An arginine on an exposed loop, right beside a tyrosine, is the most distinctive residue of this site, offering both a positive charge and a long stalk to pack against. The target is restriction endonuclease subunit S from an unclassified Methylophaga, possibly just one domain of it, and the binder is a 94-residue minibinder.

Target sequence: MIKLNILLKDVLDISAGYPFRKKVEPVHKGVPVIQLKDVDLREGLNVKDLTLTELPYRAPSEWVENEDILFIAKGSQTFAVLVKGLEEQAVCTPHFFHLKVKSTQVLPAYIVWLLNQAPMQQYFDQVSEGKYSKLIKKSSLQNISLKLPALSIQEQIVSLSEDMQTQTKALEDIHKQRINKLTNLNEQAMGEE

Starting binder: GLEELYLAAVNANLDFIEAVEKADGKPDDEKVKKALEVARKAAIKYLESGGDAKKLREDFAEFEKQMLILMDDLTYYKEQKKVLDEVFDKYEDN

Predicted complex (target, then binder):
Amino acid sequence: MIKLNILLKDVLDISAGYPFRKKVEPVHKGVPVIQLKDVDLREGLNVKDLTLTELPYRAPSEWVENEDILFIAKGSQTFAVLVKGLEEQAVCTPHFFHLKVKSTQVLPAYIVWLLNQAPMQQYFDQVSEGKYSKLIKKSSLQNISLKLPALSIQEQIVSLSEDMQTQTKALEDIHKQRINKLTNLNEQAMGEE
Amino acid sequence: GLEELYLAAVNANLDFIEAVEKADGKPDDEKVKKALEVARKAAIKYLESGGDAKKLREDFAEFEKQMLILMDDLTYYKEQKKVLDEVFDKYEDN
Repeated sequence: MIKLNILLKDVLDISAGYPFRKKVEPVHKGVPVIQLKDVDLREGLNVKDLTLTELPYRAPSEWVENEDILFIAKGSQTFAVLVKGLEEQAVCTPHFFHLKVKSTQVLPAYIVWLLNQAPMQQYFDQVSEGKYSKLIKKSSLQNISLKLPALSIQEQIVSLSEDMQTQTKALEDIHKQRINKLTNLNEQAMGEE
Repeated sequence: GLEELYLAAVNANLDFIEAVEKADGKPDDEKVKKALEVARKAAIKYLESGGDAKKLREDFAEFEKQMLILMDDLTYYKEQKKVLDEVFDKYEDN
């Protein structure tokens, strides 16, 4: 077992999102834009209905691509999502840090899992500025000390975590269906009289 | 035209901010110095052609806020950007 005592910046590059000055204006053909509405802690990144826009300024130096990581650095919650399912290069808004893995010793999905675990989330709560709209500084993220397990262990952790998420989502969907049935029964009973 | 000069100034400023971010606080970074000079020249060219100094300054400030909000230490950036502040001070009138 190899234990590497490294900083997050040693295994990935961190950049800001695209500097939109105004709201993102939708177009029929353009660059996909990942916004806060497109990410969820449990569902991850939803690529189905990304807004397309014409970039108002120069092309970004770093495109968002599959296997990259987006970290919500500014908002009510701070968490990471793995970029998957993109059919073309994208940009993200400045609410995100864009993390691009540069080491073969780390899986992007493992980093996403790690950043979202309770100990790391407690760390983000401690270092964040603002009580209701949190802000995480780049240094607070890039200087996180890691002990990386071997890739095989990272793979096992990611696989197990994905299995657990799938099971949790299925249970939540069943519960939603049951709640909807109860609500419909109550509404029907009240309306029949 | 004036719109092309505006975009050149904005794009040069974004390159300057990015160079500062990539320098990660290292003093006397040559890429930062080059990008700043390009931004200075582009801003002057826009302003001399009748560009709106107040609007350009506000746009530059918004871009730095979006691009640098996540940096810890802005001392190096603020020292370097004084050259741009001098340009805006010269061309702003009330």

All structures and binding outcomes here are computed predictions, with no affinity measurements behind them.

That arginine is the target's Arg58. The binder's first helix meets it through Asn11, Leu14, Asp15 and Glu18. The binder's third helix lies along target Pro19, Arg21 and Tyr57, and the loop after it follows target Lys137 to Ser139. Every mutation is in the binder, and each step is compared with the parent sequence, meaning the best design so far.

## Step 1: Val38 and Ile69

Val38→Ala with Ile69→Gln is predicted to bind more tightly. Position 38, in the second helix, has no steady target contact either way. In the third helix, Ile69 packs on target Leu135, whereas Gln69 makes a backbone hydrogen bond to target Lys137. Binder Glu21 also gains contacts with target Ser15 and Ala16. Neither mutation can be credited alone, and both enter the parent sequence.

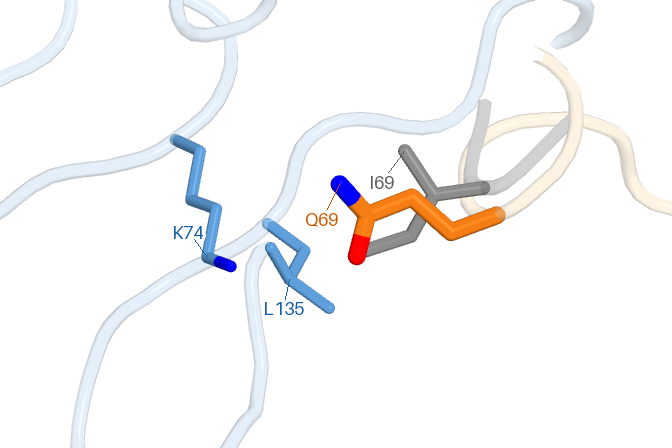
Ile69→Gln near target Lys74 and Leu135, with the old side chain gray, the new one orange and target residues blue. The close-ups each come from a single predicted structure, whose polar contacts are dashed; the discussion ignores those that don't recur across predictions.

## Step 2: Leu7 and Glu62

Leu7→Val plus Glu62→Ser ranks worse. Leu7 only grazes target Pro56, and the shorter valine loses that touch. Binder position 62 brushes target Arg21 as either residue. Removing an acid near an arginine may cost some attraction, but such faint contacts explain little. Both mutations are dropped.

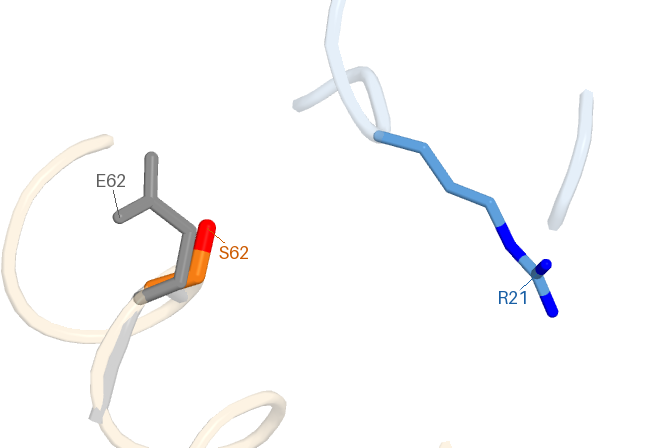
Glu62→Ser beside target Arg21.

## Step 3: Asp59

Asp59→Gln is expected to be a much weaker binder and is rejected. The third-helix aspartate forms a salt bridge with target Arg21, which neutral glutamine replaces with a hydrogen bond. Farther away, binder Glu21 and Asp24 lose hydrogen bonds to target Lys138 and Gln142. The cost may therefore involve a shift across the interface as well as the lost charge.

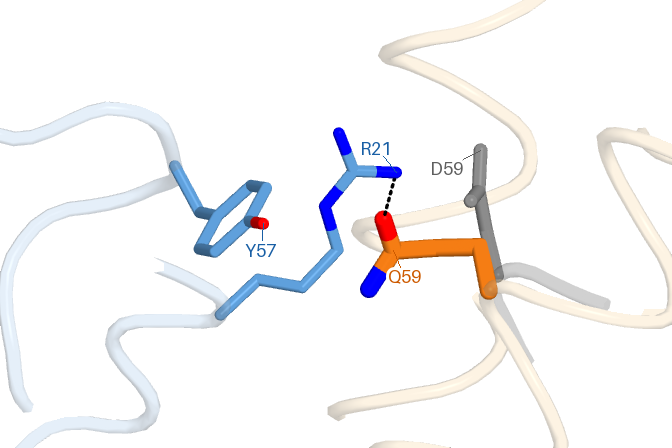
Asp59→Gln with target Arg21 and Tyr57.

## Step 4: Phe63

Phe63→Val is predicted to improve binding and joins the parent sequence. Both side chains pack on target Tyr57 from the third helix, so a small hydrophobic group is enough here. Valine may fit the space more easily, though no new contact accounts for the gain.

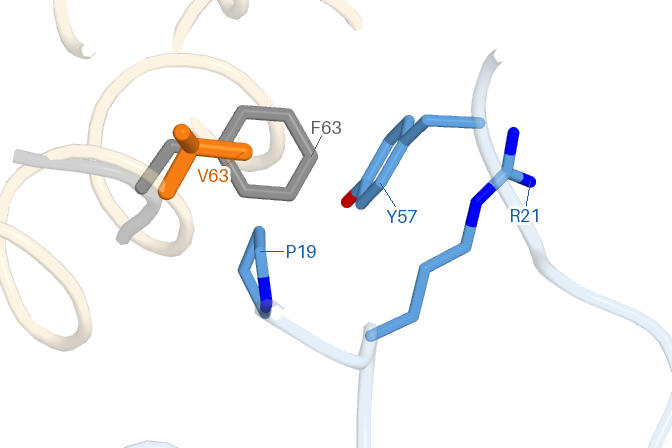
Phe63→Val among target Pro19, Arg21 and Tyr57.

## Step 5: Glu21 and Asp24

With Glu21→Thr and Asp24→Ser, the ranking is essentially unchanged. Threonine keeps the backbone hydrogen bond to target Lys138 but loses the salt bridge to it, along with the contacts to target Ser15 and Ala16. Ser24 gives up a hydrogen bond to target Gln142. New contacts from binder residues 70 to 72 may compensate. The parent sequence stays.

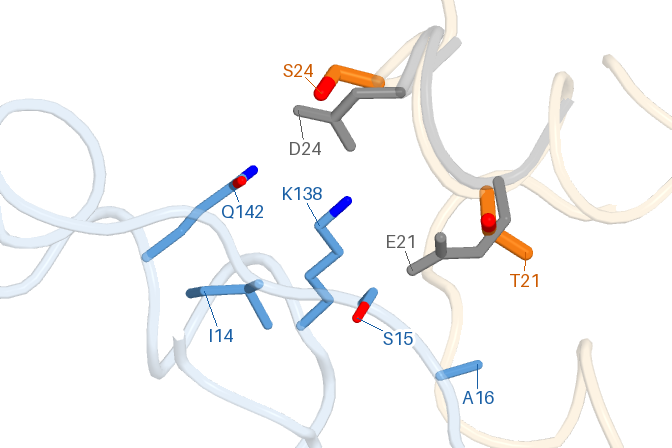
Glu21→Thr and Asp24→Ser with target Ile14, Ser15, Ala16, Lys138 and Gln142.

## Step 6: Leu14

Leu14→Ile is predicted to impair binding severely, so leucine stays. From the first helix it packs against target Pro19, Tyr57 and Arg58, while isoleucine reaches only the tyrosine. The two are isomers, but isoleucine branches closer to the backbone, which probably puts its bulk where it cannot fill this patch.

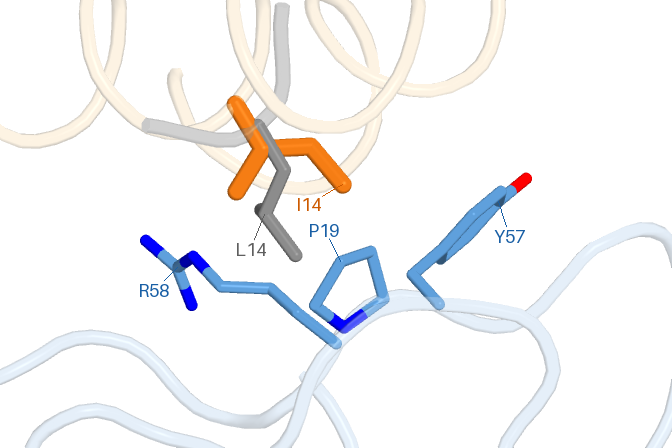
Leu14→Ile against target Pro19, Tyr57 and Arg58.

## Step 7: Glu18 and Asp72

Glu18→Tyr together with Asp72→Gln ranks far worse and is discarded. In the parent sequence, Glu18 pairs with target Arg58 and hydrogen-bonds to target Ser61, while the loop residue Asp72 contacts target Lys137 and Ser139. The variant cannot be placed reliably, so its contacts are unknown. Losing both acids beside basic target residues is a plausible cause.

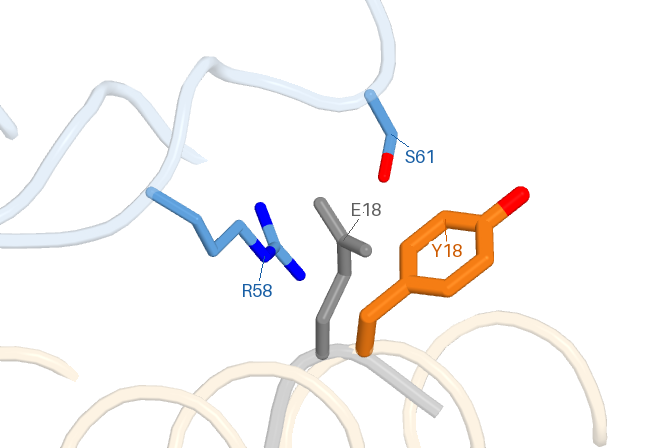
Glu18→Tyr laid onto the earlier design's pose, near target Arg58 and Ser61.

## Step 8: Asp15 and Glu21

A far weaker binder is expected from Asp15→Val and Glu21→Ala, and neither is kept. These first-helix acids form salt bridges with target Arg58 and Lys138, respectively, which nonpolar side chains cannot do. No trustworthy binding pose emerges. Step 5 tolerates losing the Glu21 charge, which casts suspicion on Asp15, but alanine may also differ from threonine.

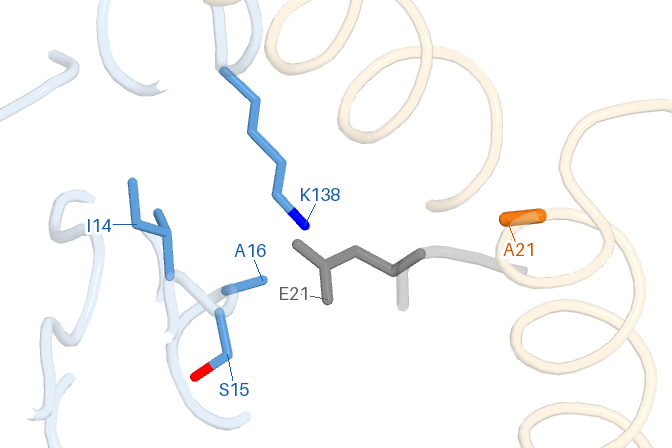
Glu21→Ala laid onto the earlier design's pose, with target Ile14, Ser15, Ala16 and Lys138.

## Step 9: Asp15 and Asp59

The combination of Asp15→Lys and Asp59→Thr is predicted to bind more weakly. Lys15 packs on target Arg58 but puts a like charge where a salt bridge had been, and binder Glu18 loses its bond to target Ser61. Thr59 drops the pairing with target Arg21 and the hydrogen bond to target Tyr57. Either mutation could be responsible, and both are left behind.

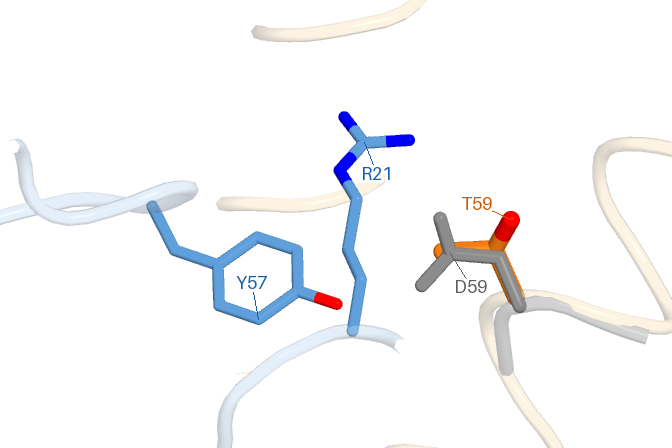
Asp59→Thr near target Arg21 and Tyr57.

## Step 10: Glu18 and Asp72

Glu18→Arg with Asp72→Glu ranks much worse, and the parent sequence stands. The modelled placement is too uncertain to read contacts from. Position 72 keeps its charge, whereas position 18 turns positive where it had paired with target Arg58. Repulsion is a reasonable guess, although the longer acid could also disturb the contact with target Ser139.

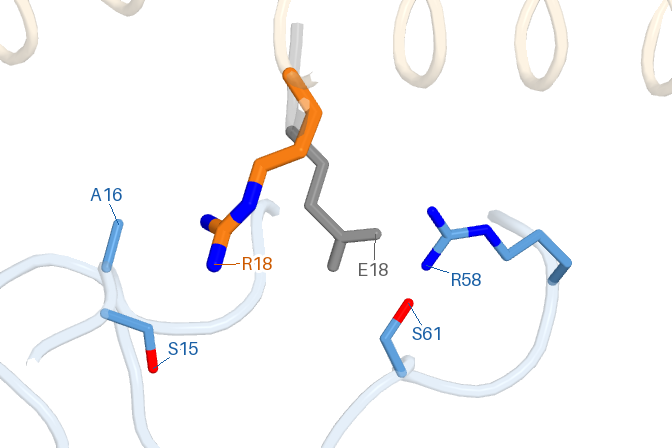
Glu18→Arg laid onto the earlier design's pose, with target Ser15, Ala16, Arg58 and Ser61.

## Step 11: Leu70 and Asp73

Leu70→Met and Asp73→Pro leave predicted binding about the same. Like leucine, methionine packs on target Phe97 and Leu135 and keeps the main-chain hydrogen bond with target Lys138. It also reaches target Ala73, so this spot seems to accept a longer, flexible chain. Binder position 73 has no lasting target contact as either residue. Neither mutation is adopted.

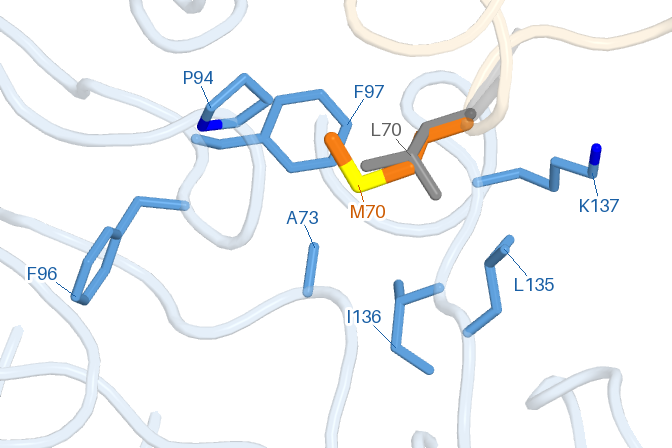
Leu70→Met among target Ala73, Pro94, Phe96, Phe97, Leu135, Ile136 and Lys137.

## Step 12: Asp59 and Leu70

Asp59→Lys plus Leu70→Lys ranks level with the parent sequence, which is retained. Lys59 brings a like charge near target Arg21 but packs on target Tyr57. Lys70 preserves leucine's contacts, presumably through its hydrocarbon stalk, and adds a hydrogen bond to the backbone of target Pro94. Binder Asp24 also pairs with target Lys138. Gains may offset losses, but the Asp59 salt bridge is evidently dispensable in this setting.

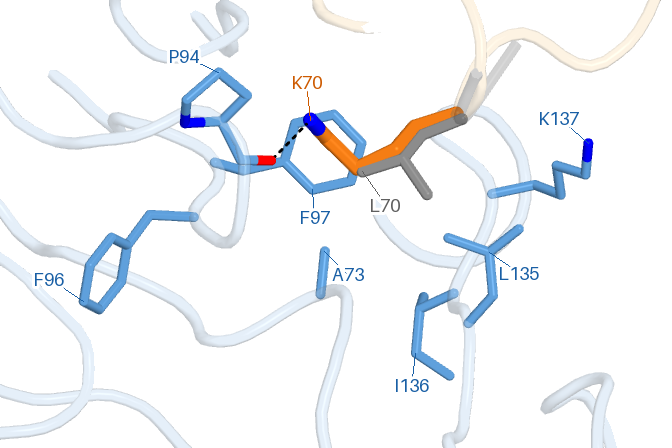
Leu70→Lys surrounded by target Ala73, Pro94, Phe96, Phe97, Leu135, Ile136 and Lys137.

## Step 13: Met71

Met71→Trp is expected to be a weaker binder and goes no further. Both side chains at this loop position hardly reach target Lys137, so the large ring gains no packing. Binder Glu21 loses contacts with target Ala16 and Lys138 while others appear elsewhere, leaving the cause unclear.

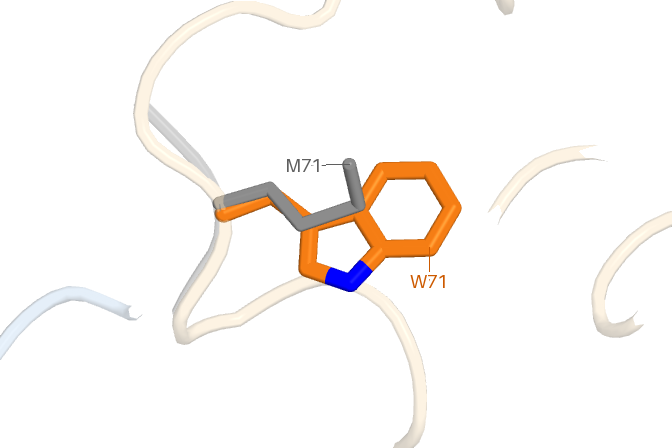
Met71→Trp, with no target residue close enough to be drawn.

## Step 14: Tyr6 and Glu21

Tyr6→Arg with Glu21→Arg is predicted to bind far more weakly. The new arginine at binder position 6 sits near target Arg21, which tyrosine only skims. The one at position 21 replaces a salt bridge to target Lys138 with a like charge. Binder Leu14 also slips off target Pro19. Repulsion at either place could contribute, and the pair is rejected.

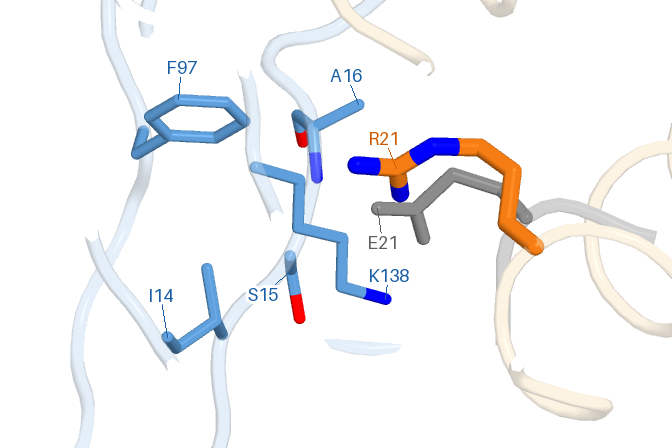
Glu21→Arg with target Ile14, Ser15, Ala16, Phe97 and Lys138.

## Step 15: Lys22

Lys22→Leu makes no appreciable difference to the ranking and is not carried forward. This first-helix lysine lightly touches target Ser61 and Glu62, and leucine is just as loosely placed near target Ile14, Ser15 and Lys138. Extra hydrophobicity probably offers little without close packing.

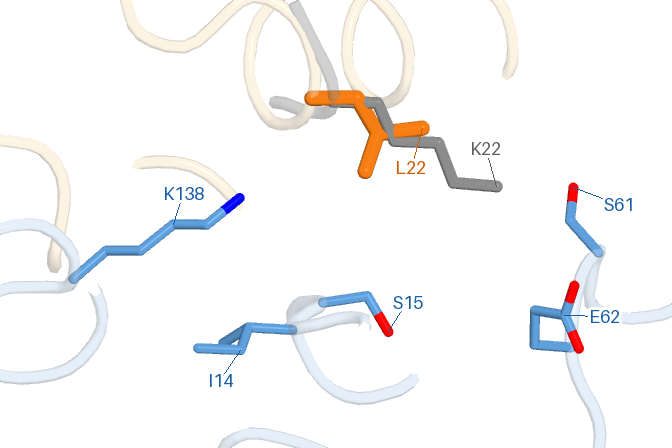
Lys22→Leu near target Ile14, Ser15, Ser61, Glu62 and Lys138.

## Step 16: Glu18

On its own, Glu18→Leu is predicted to impair binding, so glutamate remains. Leucine makes only glancing contact with target Arg58, forfeiting both the salt bridge and the hydrogen bond to target Ser61. This isolates position 18 and supports the inference that its acid matters in steps 7 and 10 too.

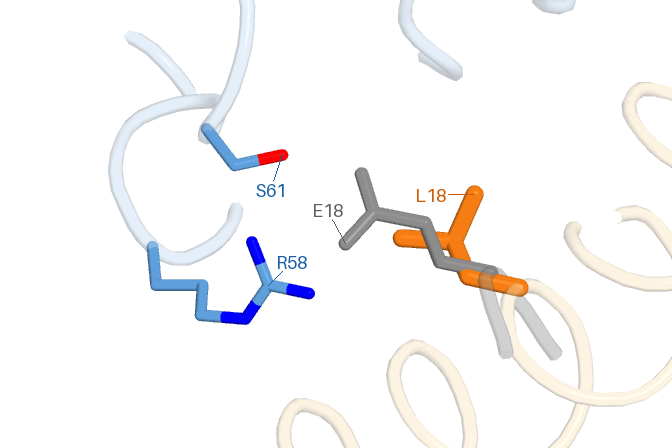
Glu18→Leu beside target Arg58 and Ser61.

## Step 17: Glu62 and Gln69

Glu62→Lys with Gln69→Gly is predicted to bind more tightly, and both are kept. Binder Glu62 only brushes target Phe20 and Arg21, but lysine hydrogen-bonds to that arginine's backbone. Gly69 loses glutamine's bond to target Lys74 while keeping the backbone bond to target Lys137. Binder Asp24 gains a salt bridge with target Lys138, and Met67 packs on target Ala16, while Asp59 loses its salt bridge. The two mutations' contributions cannot be separated.

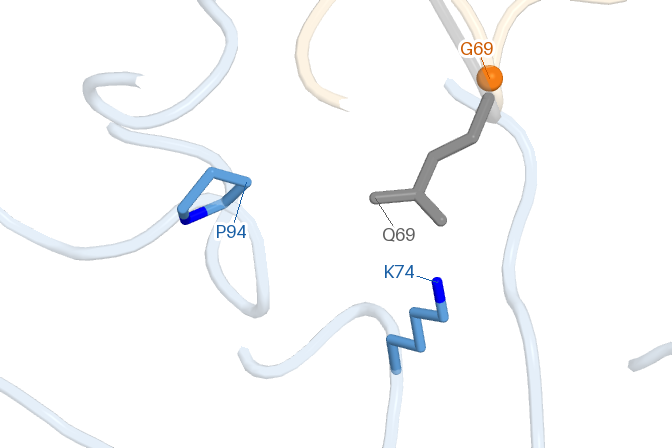
Gln69→Gly with target Lys74 and Pro94.

## What the target wants

The best design comes from step 17 and carries Val38→Ala, Glu62→Lys, Phe63→Val and Ile69→Gly. It ranks far better than the start, and its interface is predicted with confidence.

Final binder: GLEELYLAAVNANLDFIEAVEKADGKPDDEKVKKALEAARKAAIKYLESGGDAKKLREDFAKVEKQMLGLMDDLTYYKEQKKVLDEVFDKYEDN

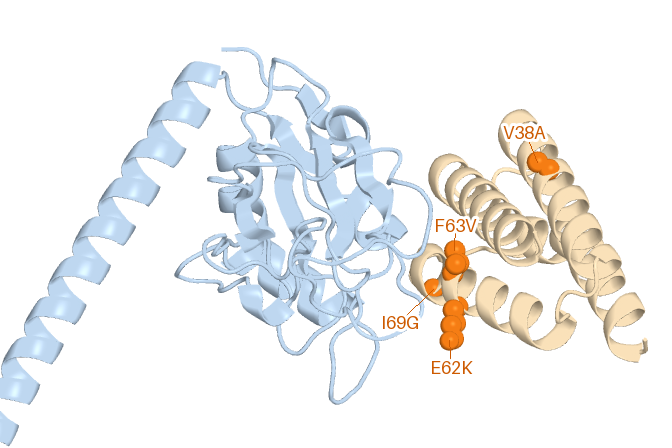
The final complex, with the target pale blue, the binder pale orange and side chains that differ from the start as orange spheres.

The predictions favor a first helix that surrounds target Arg58 with Asn11, Leu14 and acids at 15 and 18. The clearest evidence is for leucine at 14, which spans target Pro19, Tyr57 and Arg58, and for glutamate at 18. Asp15 is only ever changed alongside another residue, so its case is less certain.

In the third helix, they favor a compact valine at 63 against target Tyr57, and lysine at 62 in combination with glycine at 69. Binder Val10, Gln66 and Met67 also pack at the interface but are untested. Binder positions 69 and 70 hold target Lys137 and Lys138 through backbone hydrogen bonds, and 70 appears to suit a long aliphatic stretch against target Phe97 and Leu135. Binder Glu21 and Asp24 complement target Lys138, though small polar replacements are tolerated.

The predictions argue against isoleucine at 14, glutamine at 59, tryptophan at 71 and removing the acid at 18. Positive charges at 6, 15, 18 or 21 appear only in paired mutations that rank worse, so they are best avoided where they would face the target's basic side chains.